# Nanobody substitutions against an Enterobacterales toprim domain protein

The target was a toprim domain-containing protein from Enterobacterales.

Target sequence: LIPLKDTSAHRYLMSRGINVLPSQHVRYSNTQQNGFTSLWSIATDDRGAGCYLHRTFLEGEKKANFEGNKRLTKLQEDNYLDFAGSIAIRMTPVASTLGIAEGIETALSCQQVYGCNTWSTLNANFMRRFRAPKGVKHLIIFADTDSNGTGLAAAFECGNRNILSNNDVEKVSVRWIDGTGDFNDMLVNGAKVFQQELWRKQVA

Starting nanobody (numbered sequentially, not by an antibody scheme): EVQLVESGGGLVQTGDSLRLSCAASGSIRFQPDRAWFRQAPGKQRELVARVKNDTKTQYADFAKVRFTISRDTAKQTVYLQMSSLRPEDTAVYYCAVNVTEGFYWGQGTQVTVSS

Predicted starting complex, target first:
Amino acid sequence: LIPLKDTSAHRYLMSRGINVLPSQHVRYSNTQQNGFTSLWSIATDDRGAGCYLHRTFLEGEKKANFEGNKRLTKLQEDNYLDFAGSIAIRMTPVASTLGIAEGIETALSCQQVYGCNTWSTLNANFMRRFRAPKGVKHLIIFADTDSNGTGLAAAFECGNRNILSNNDVEKVSVRWIDGTGDFNDMLVNGAKVFQQELWRKQVA
Amino acid sequence: EVQLVESGGGLVQTGDSLRLSCAASGSIRFQPDRAWFRQAPGKQRELVARVKNDTKTQYADFAKVRFTISRDTAKQTVYLQMSSLRPEDTAVYYCAVNVTEGFYWGQGTQVTVSS
């Protein structure tokens, strides 16, 4: 596995409008499997254990054109995963302002647009269960918008749980775009962005 | 939030028995799944035993004969009775709970089995 810079994976991200690169947990595999290379990402739990390997299969500088061109592989036995919490691709160091988004491309788009370290939770279920690590004072949740509201529901559940939990979070911002889509769509095509803030109550 | 505290670990000899305890602080409204895992140096954390929200239990192959998990719901405590201990059982033992509001692990208790 090698870093992304100057690889086909880097150019794939650039074709999506993304000019920033993850600093950790994301690598390129130039070993071909049935003519495809791949982008590899490790999702860890909040104790640092590798839990899932996410792969995006590439054909040259494009996402490969086949069903299952994204694959999630377990790195732990099922019993461990049933108790693993707060799963995310932690592709940057922790910072006092930390963003999360479902997709890897969406997270990188948010990092580019807003200048904040942003992690990927892979899906709505992992977002719902995400726990902000020590040191995060402002958690920004970049929600996918879809017709059934799953992305927004997960984002607000995540926000509410983090603002009520025993952690350092003082404020949560839940952000989403107008219409159906994600923040990579916003980066590429533009979109109006909505936000709701949640605040930790101060103890008198 | 739920806090878990393991106890009962220590240094023992091959063939000895130990009973580990895991007490949960706070009110647990339902009977969530409770589990024991262990982690030896340089290895991944692995299941030892699990008791599900009903009465069903699950054991790793190495534990099926020698270890017994049990639950005292009144005390919000799970136990791991370990018998016929072997040096390969040396590890930090962790308890875990999966509740609706989250997943919680204890800090672990060391079990060391000497030859």

All structures and binding effects here were computed predictions, not measurements.

## CDR3 and the surface around target F83

The first mutant was N98L+Y104T, both in CDR3. N98 had hydrogen-bonded to the backbone of target D82 and rested against target F83, while Y104 only grazed target R131. The pair was predicted to weaken binding greatly, and the complex could not be modelled reliably. Leucine cannot make a side-chain hydrogen bond, which may have mattered, although Y104T could also have been responsible.

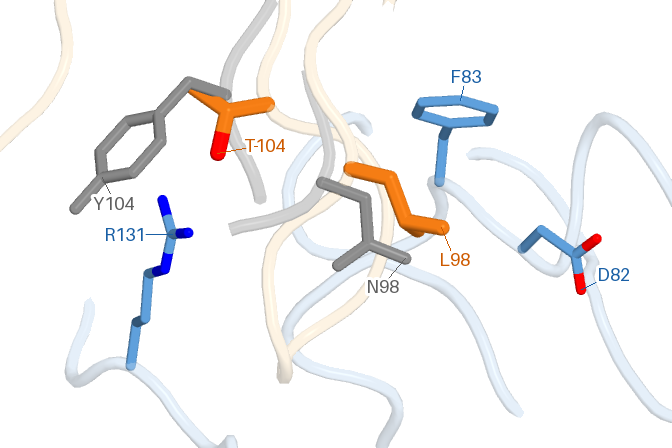
N98L+Y104T overlaid on the starting pose, with old side chains in gray, new ones in orange, and target D82, F83 and R131 in blue. Only one of the repeated predictions is pictured each time, with dashes for its possible hydrogen bonds; only those that persist from model to model count as bonds in the text.

A96L enlarged an alanine at the base of CDR3 that lay against target F83. Predicted affinity decreased sharply, and no dependable binding mode emerged. The short methyl group probably left room for the phenyl ring that leucine took away.

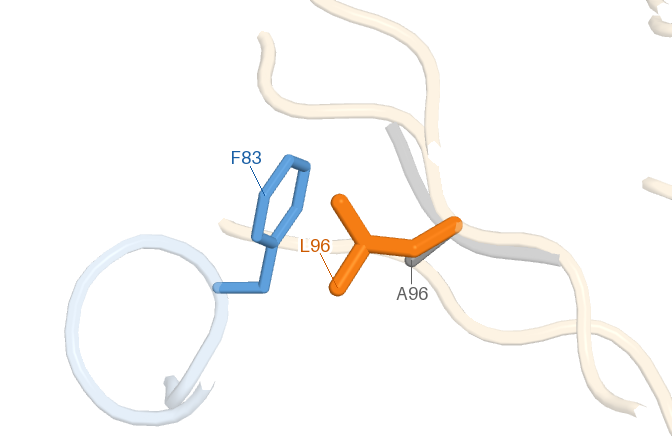
A96L overlaid on the starting pose, beside target F83.

N98R+E101G+F103P changed N98 again, along with two other CDR3 residues. The backbone of E101 had hydrogen-bonded to target R161, and F103 had covered target F83, A84, G85 and R129 while bonding to R131 through its backbone. The modelled interaction got much stronger, making this the running best. R98 kept the asparagine's contacts and also leaned on target D82, G101 only brushed the target, and P103 retained everything except the R129 contact. Arginine may have suited the nearby acid, and proline may have stiffened the loop, but their contributions were not separated.

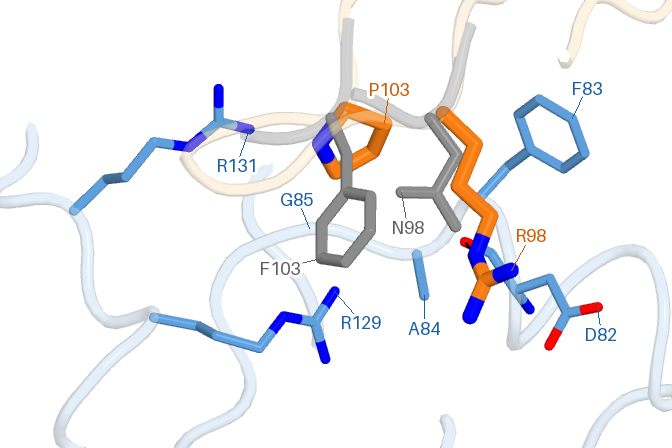
F103P and N98R with target D82, F83, A84, G85, R129 and R131.

In R34M+A35G+R98H, the CDR1 residues R34 and A35 had both touched target F83, the former only faintly, and R98 had engaged target D82 and F83. The combination was predicted to be highly deleterious. With no trustworthy complex to inspect, plausible causes included losing the alanine's methyl group or the reach and charge of R98.

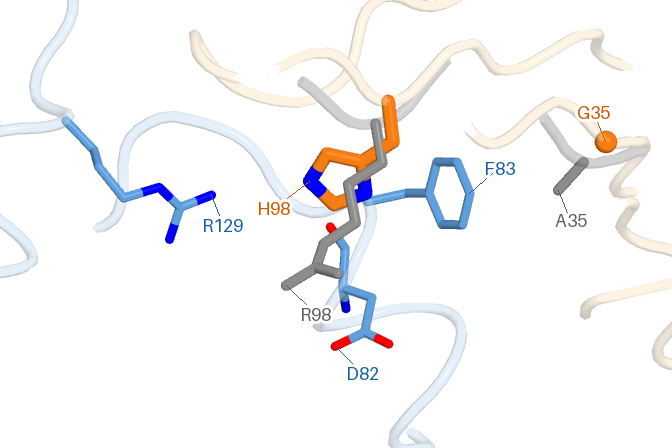
R98H and A35G overlaid on the earlier pose, near target D82, F83 and R129.

R98F+G102E+Y104E replaced the same R98, together with G102, which skimmed target R129 and R131, and Y104, which by then had no persistent contact. Predicted affinity fell steeply, and the nanobody's placement became uncertain. Phenylalanine offered target D82 neither charge nor a side-chain hydrogen bond, though the added glutamates could have shared the blame.

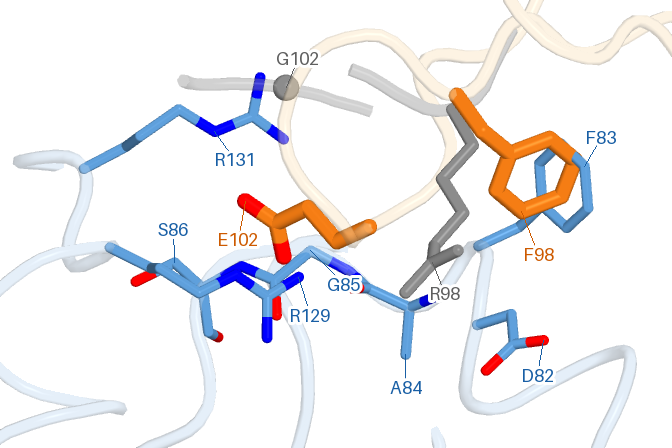
R98F and G102E overlaid on the earlier pose, with target D82 to S86, R129 and R131.

## The CDR3 loop and the target's arginines

T100S+G102D altered a threonine with no regular target contact and the glycine beside target R129 and R131. This mutant was predicted to strengthen binding and became the running best. S100 still made no lasting contact, but D102 formed a salt bridge with target R161. A carboxylate suits this arginine-rich patch, so the aspartate was the likelier contributor, although it was not tried alone.

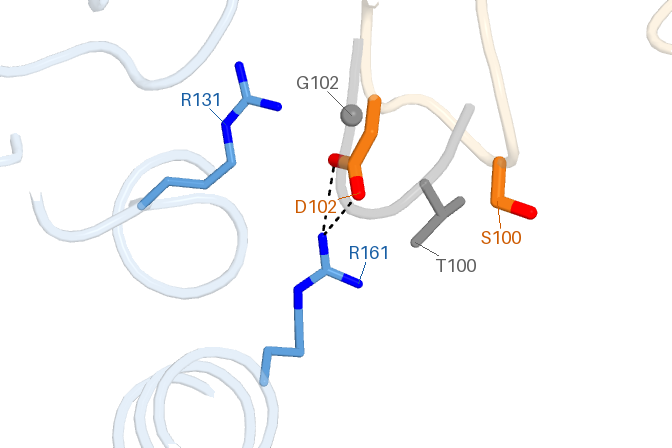
G102D and T100S with target R131 and R161.

P103W replaced the proline that sat against target F83, A84 and G85 and made a backbone hydrogen bond to target R131. The modelled interaction got much weaker, with no well-defined complex. Phenylalanine had fitted here in the starting design, so the larger indole may have exceeded the space, or the remodelled loop may have come to depend on proline.

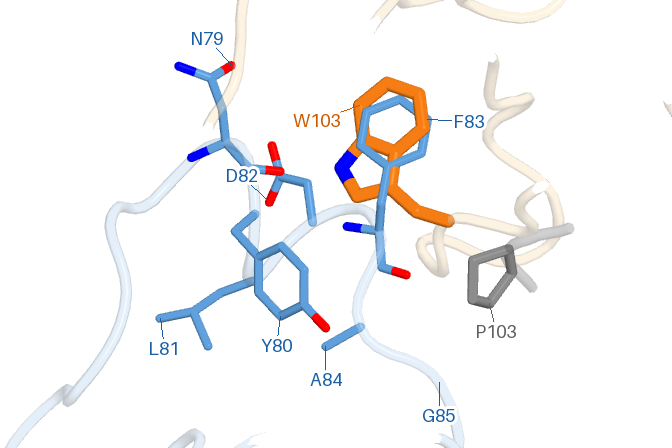
P103W overlaid on the earlier pose, beside target residues N79 to G85.

## CDR1 and CDR2

R29T+T55N changed one residue in CDR1 and one in CDR2, neither in sustained contact with the target. Predicted affinity increased, and both were carried into the running best. The new side chains also stayed off the interface, yet the S100 backbone gained a hydrogen bond to target R129 and D102 gained a salt bridge to it, while P103 lost touch with target A84. The effect was presumably indirect, perhaps through loop shape or reduced positive charge.

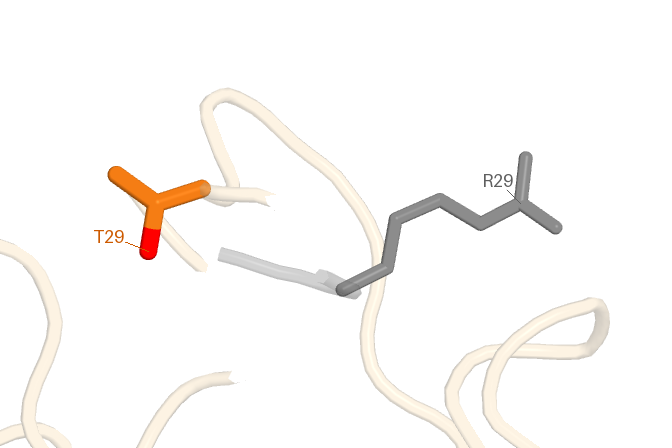
R29T, with the old binder overlaid on the new pose and no target residue near enough to draw.

N53P involved another CDR2 residue that made no consistent contact. It was predicted to be beneficial and joined the running best. P53 did not engage the target either, and R98 lost its hydrogen bond to the backbone of target D82. The contacts did not explain the gain, though proline might have steadied CDR2.

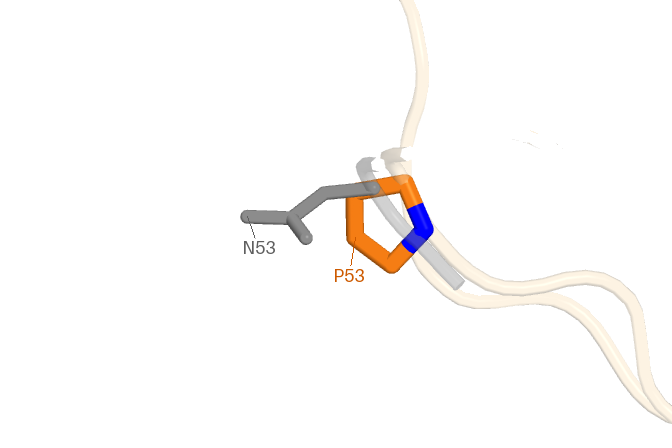
N53P, with no target residue close enough to show.

R50H+S100W paired a CDR2 substitution with one in CDR3. R50 had hydrogen-bonded to target N79, lain against target D82 and F83, and formed a salt bridge with that aspartate; S100 had bonded to target R129 through its backbone. A large decrease in affinity was predicted. W100 kept the backbone bond, but H50 retained only the F83 contact, and hydrogen bonds from framework E1 to target N166 and framework L47 to target E77 disappeared. Histidine, shorter and mostly uncharged, probably could not replace arginine's polar contacts, though the tryptophan may also have hurt.

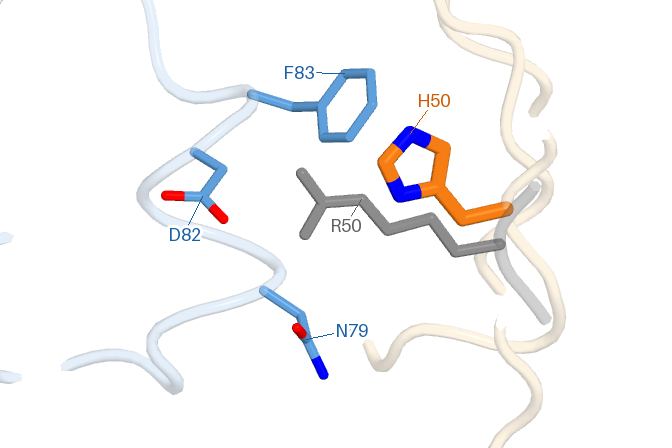
R50H with target N79, D82 and F83.

A35H+Y104F changed the CDR1 alanine against target F83 and the tyrosine that lightly touched target R131. It was predicted to weaken binding severely, and no credible arrangement of the complex was found. An imidazole could easily have crowded F83, which seemed a likelier cause than losing a peripheral hydroxyl.

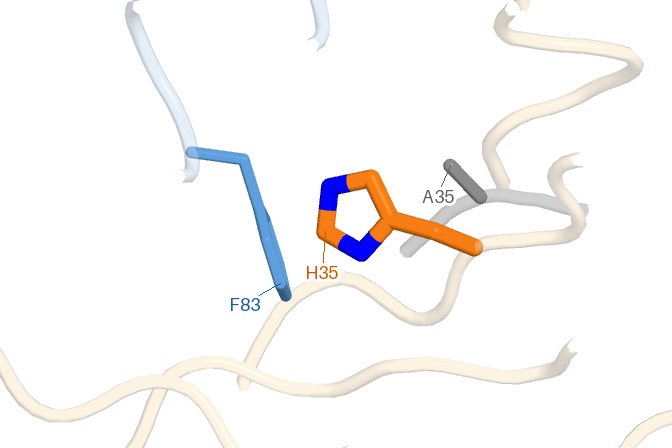
A35H beside target F83.

## CDR3 and its neighbours in CDR1 and CDR2

S100I+D102L+P103L altered the stretch facing the target's arginines. S100 had bonded to target R129, D102 had formed salt bridges with target R129 and R161, and P103 had touched target F83 and G85 and bonded to target R131. The modelled interaction got far weaker, and the docking was unreliable. Removing both the negative charge and the proline's constraint probably left the loop poorly matched to this basic surface.

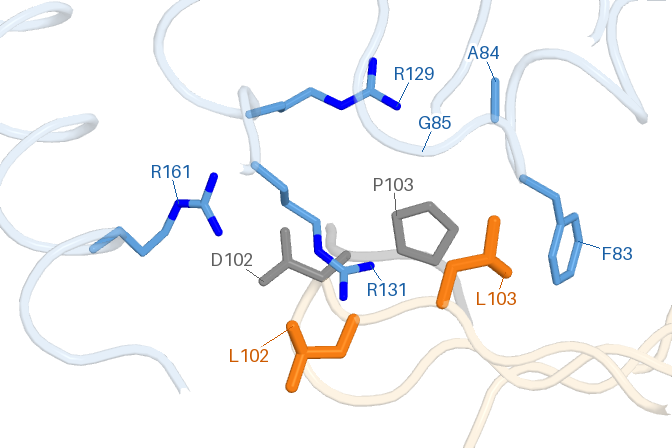
P103L and D102L with target F83, A84, G85, R129, R131 and R161.

D33E+D102E lengthened two acids: D33 in CDR1, which just reached target F83, and D102, which paired with target R129 and R161. Predicted affinity decreased. E33 lay more fully against F83, and E102 kept R161 but swapped R129 for target R131. Binder Q58 and R98 regained hydrogen bonds to target N79 and D82 respectively, while R50 lost its close packing with D82 and S100 lost its bond to R129. With charge unchanged, the extra length of either side chain may have shifted the fit.

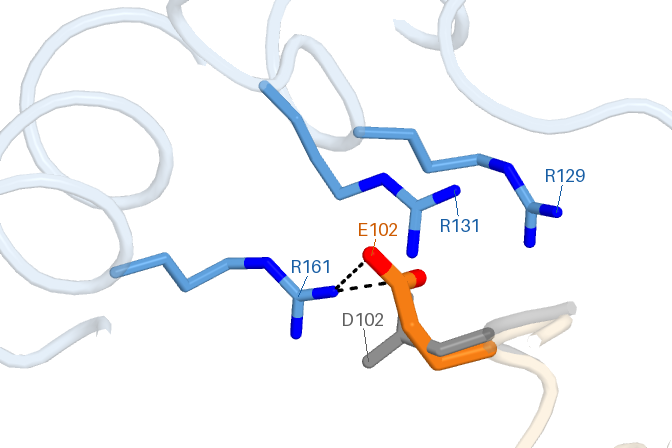
D102E with target R129, R131 and R161.

R34A+S100L replaced an arginine that no longer contacted the target consistently and the serine whose backbone bonded to target R129. This pair was predicted to be deleterious. A34 grazed target F83 and R98 recovered its bond to target D82, but L100 only brushed R129, and E1 lost its bond to target N166. Tryptophan had preserved the R129 bond, so bulk alone was an unlikely explanation for its loss; R34 may have helped support the loop.

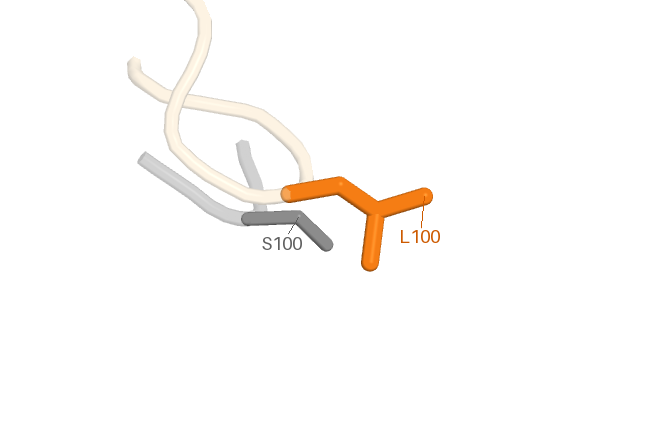
S100L, with no target residue within drawing range.

R50K+P103W changed the arginine engaging target N79, D82 and F83, and the proline contacting target F83, G85 and R131. Binding was predicted to weaken drastically, and the modelled complex was too uncertain to interpret. P103W had already done similar damage alone, so this said little about whether lysine could replace R50.

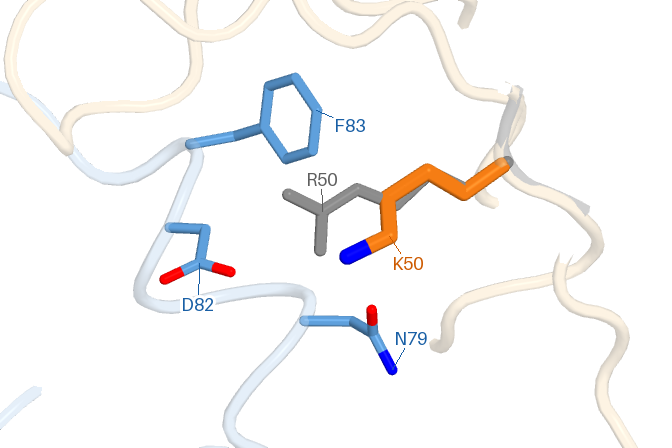
R50K overlaid on the earlier pose, with target N79, D82 and F83.

P103K changed that same proline, with its contacts to target F83, G85 and R131, on its own. Predicted affinity dropped substantially. K103 touched target F83 and A84 but lost G85 and the backbone bond to R131; binder E1 also drew back from target N166, and binder L47 lost its bond to target E77. A flexible, positive side chain probably suited this spot near the target's arginines less well than proline or phenylalanine.

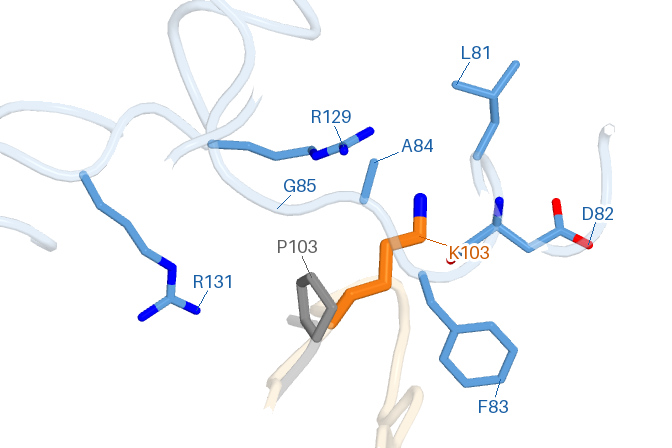
P103K with target L81 to G85, R129 and R131.

## What this target wants from a binder

The best design carried R29T+N53P+T55N+N98R+T100S+E101G+G102D+F103P. It had a confidently modelled interface and was predicted to bind much more strongly than the starting nanobody.

Final sequence: EVQLVESGGGLVQTGDSLRLSCAASGSITFQPDRAWFRQAPGKQRELVARVKPDNKTQYADFAKVRFTISRDTAKQTVYLQMSSLRPEDTAVYYCAVRVSGDPYWGQGTQVTVSS

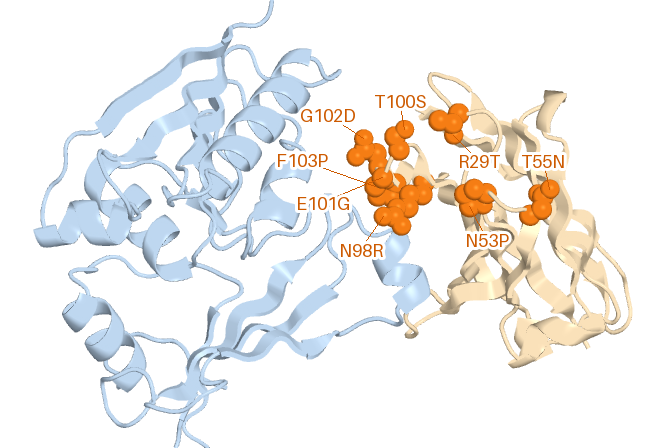
The final complex, with the target in pale blue, the binder in pale orange and side chains that differ from the start as orange spheres.

The predictions favored a close fit around target F83, supplied by binder A35, F37, R50, A96, R98, P103 and W105. The framework aromatics F37 and W105, which also contacted target Y80, were never varied. Alanine was preferred at 35 and 96, and proline at 103, with the clearest evidence coming from the single substitutions at 96 and 103.

Around that centre, the predictions favored complementary charge: binder R50 against target D82 and N79, arginine nearby at 98, and a short acid at 102 between target R129 and R161. Backbone hydrogen bonds from binder S100 and P103 engaged target R129 and R131. These side-chain preferences came from combined substitutions and were less certain. Changes outside the contact surface, such as N53P, were also predicted to help.

The predictions argued against leucine at 96 and tryptophan or lysine at 103 and, more tentatively, against replacing A35, R50, R98 or D102, or putting a large hydrophobic residue at 100.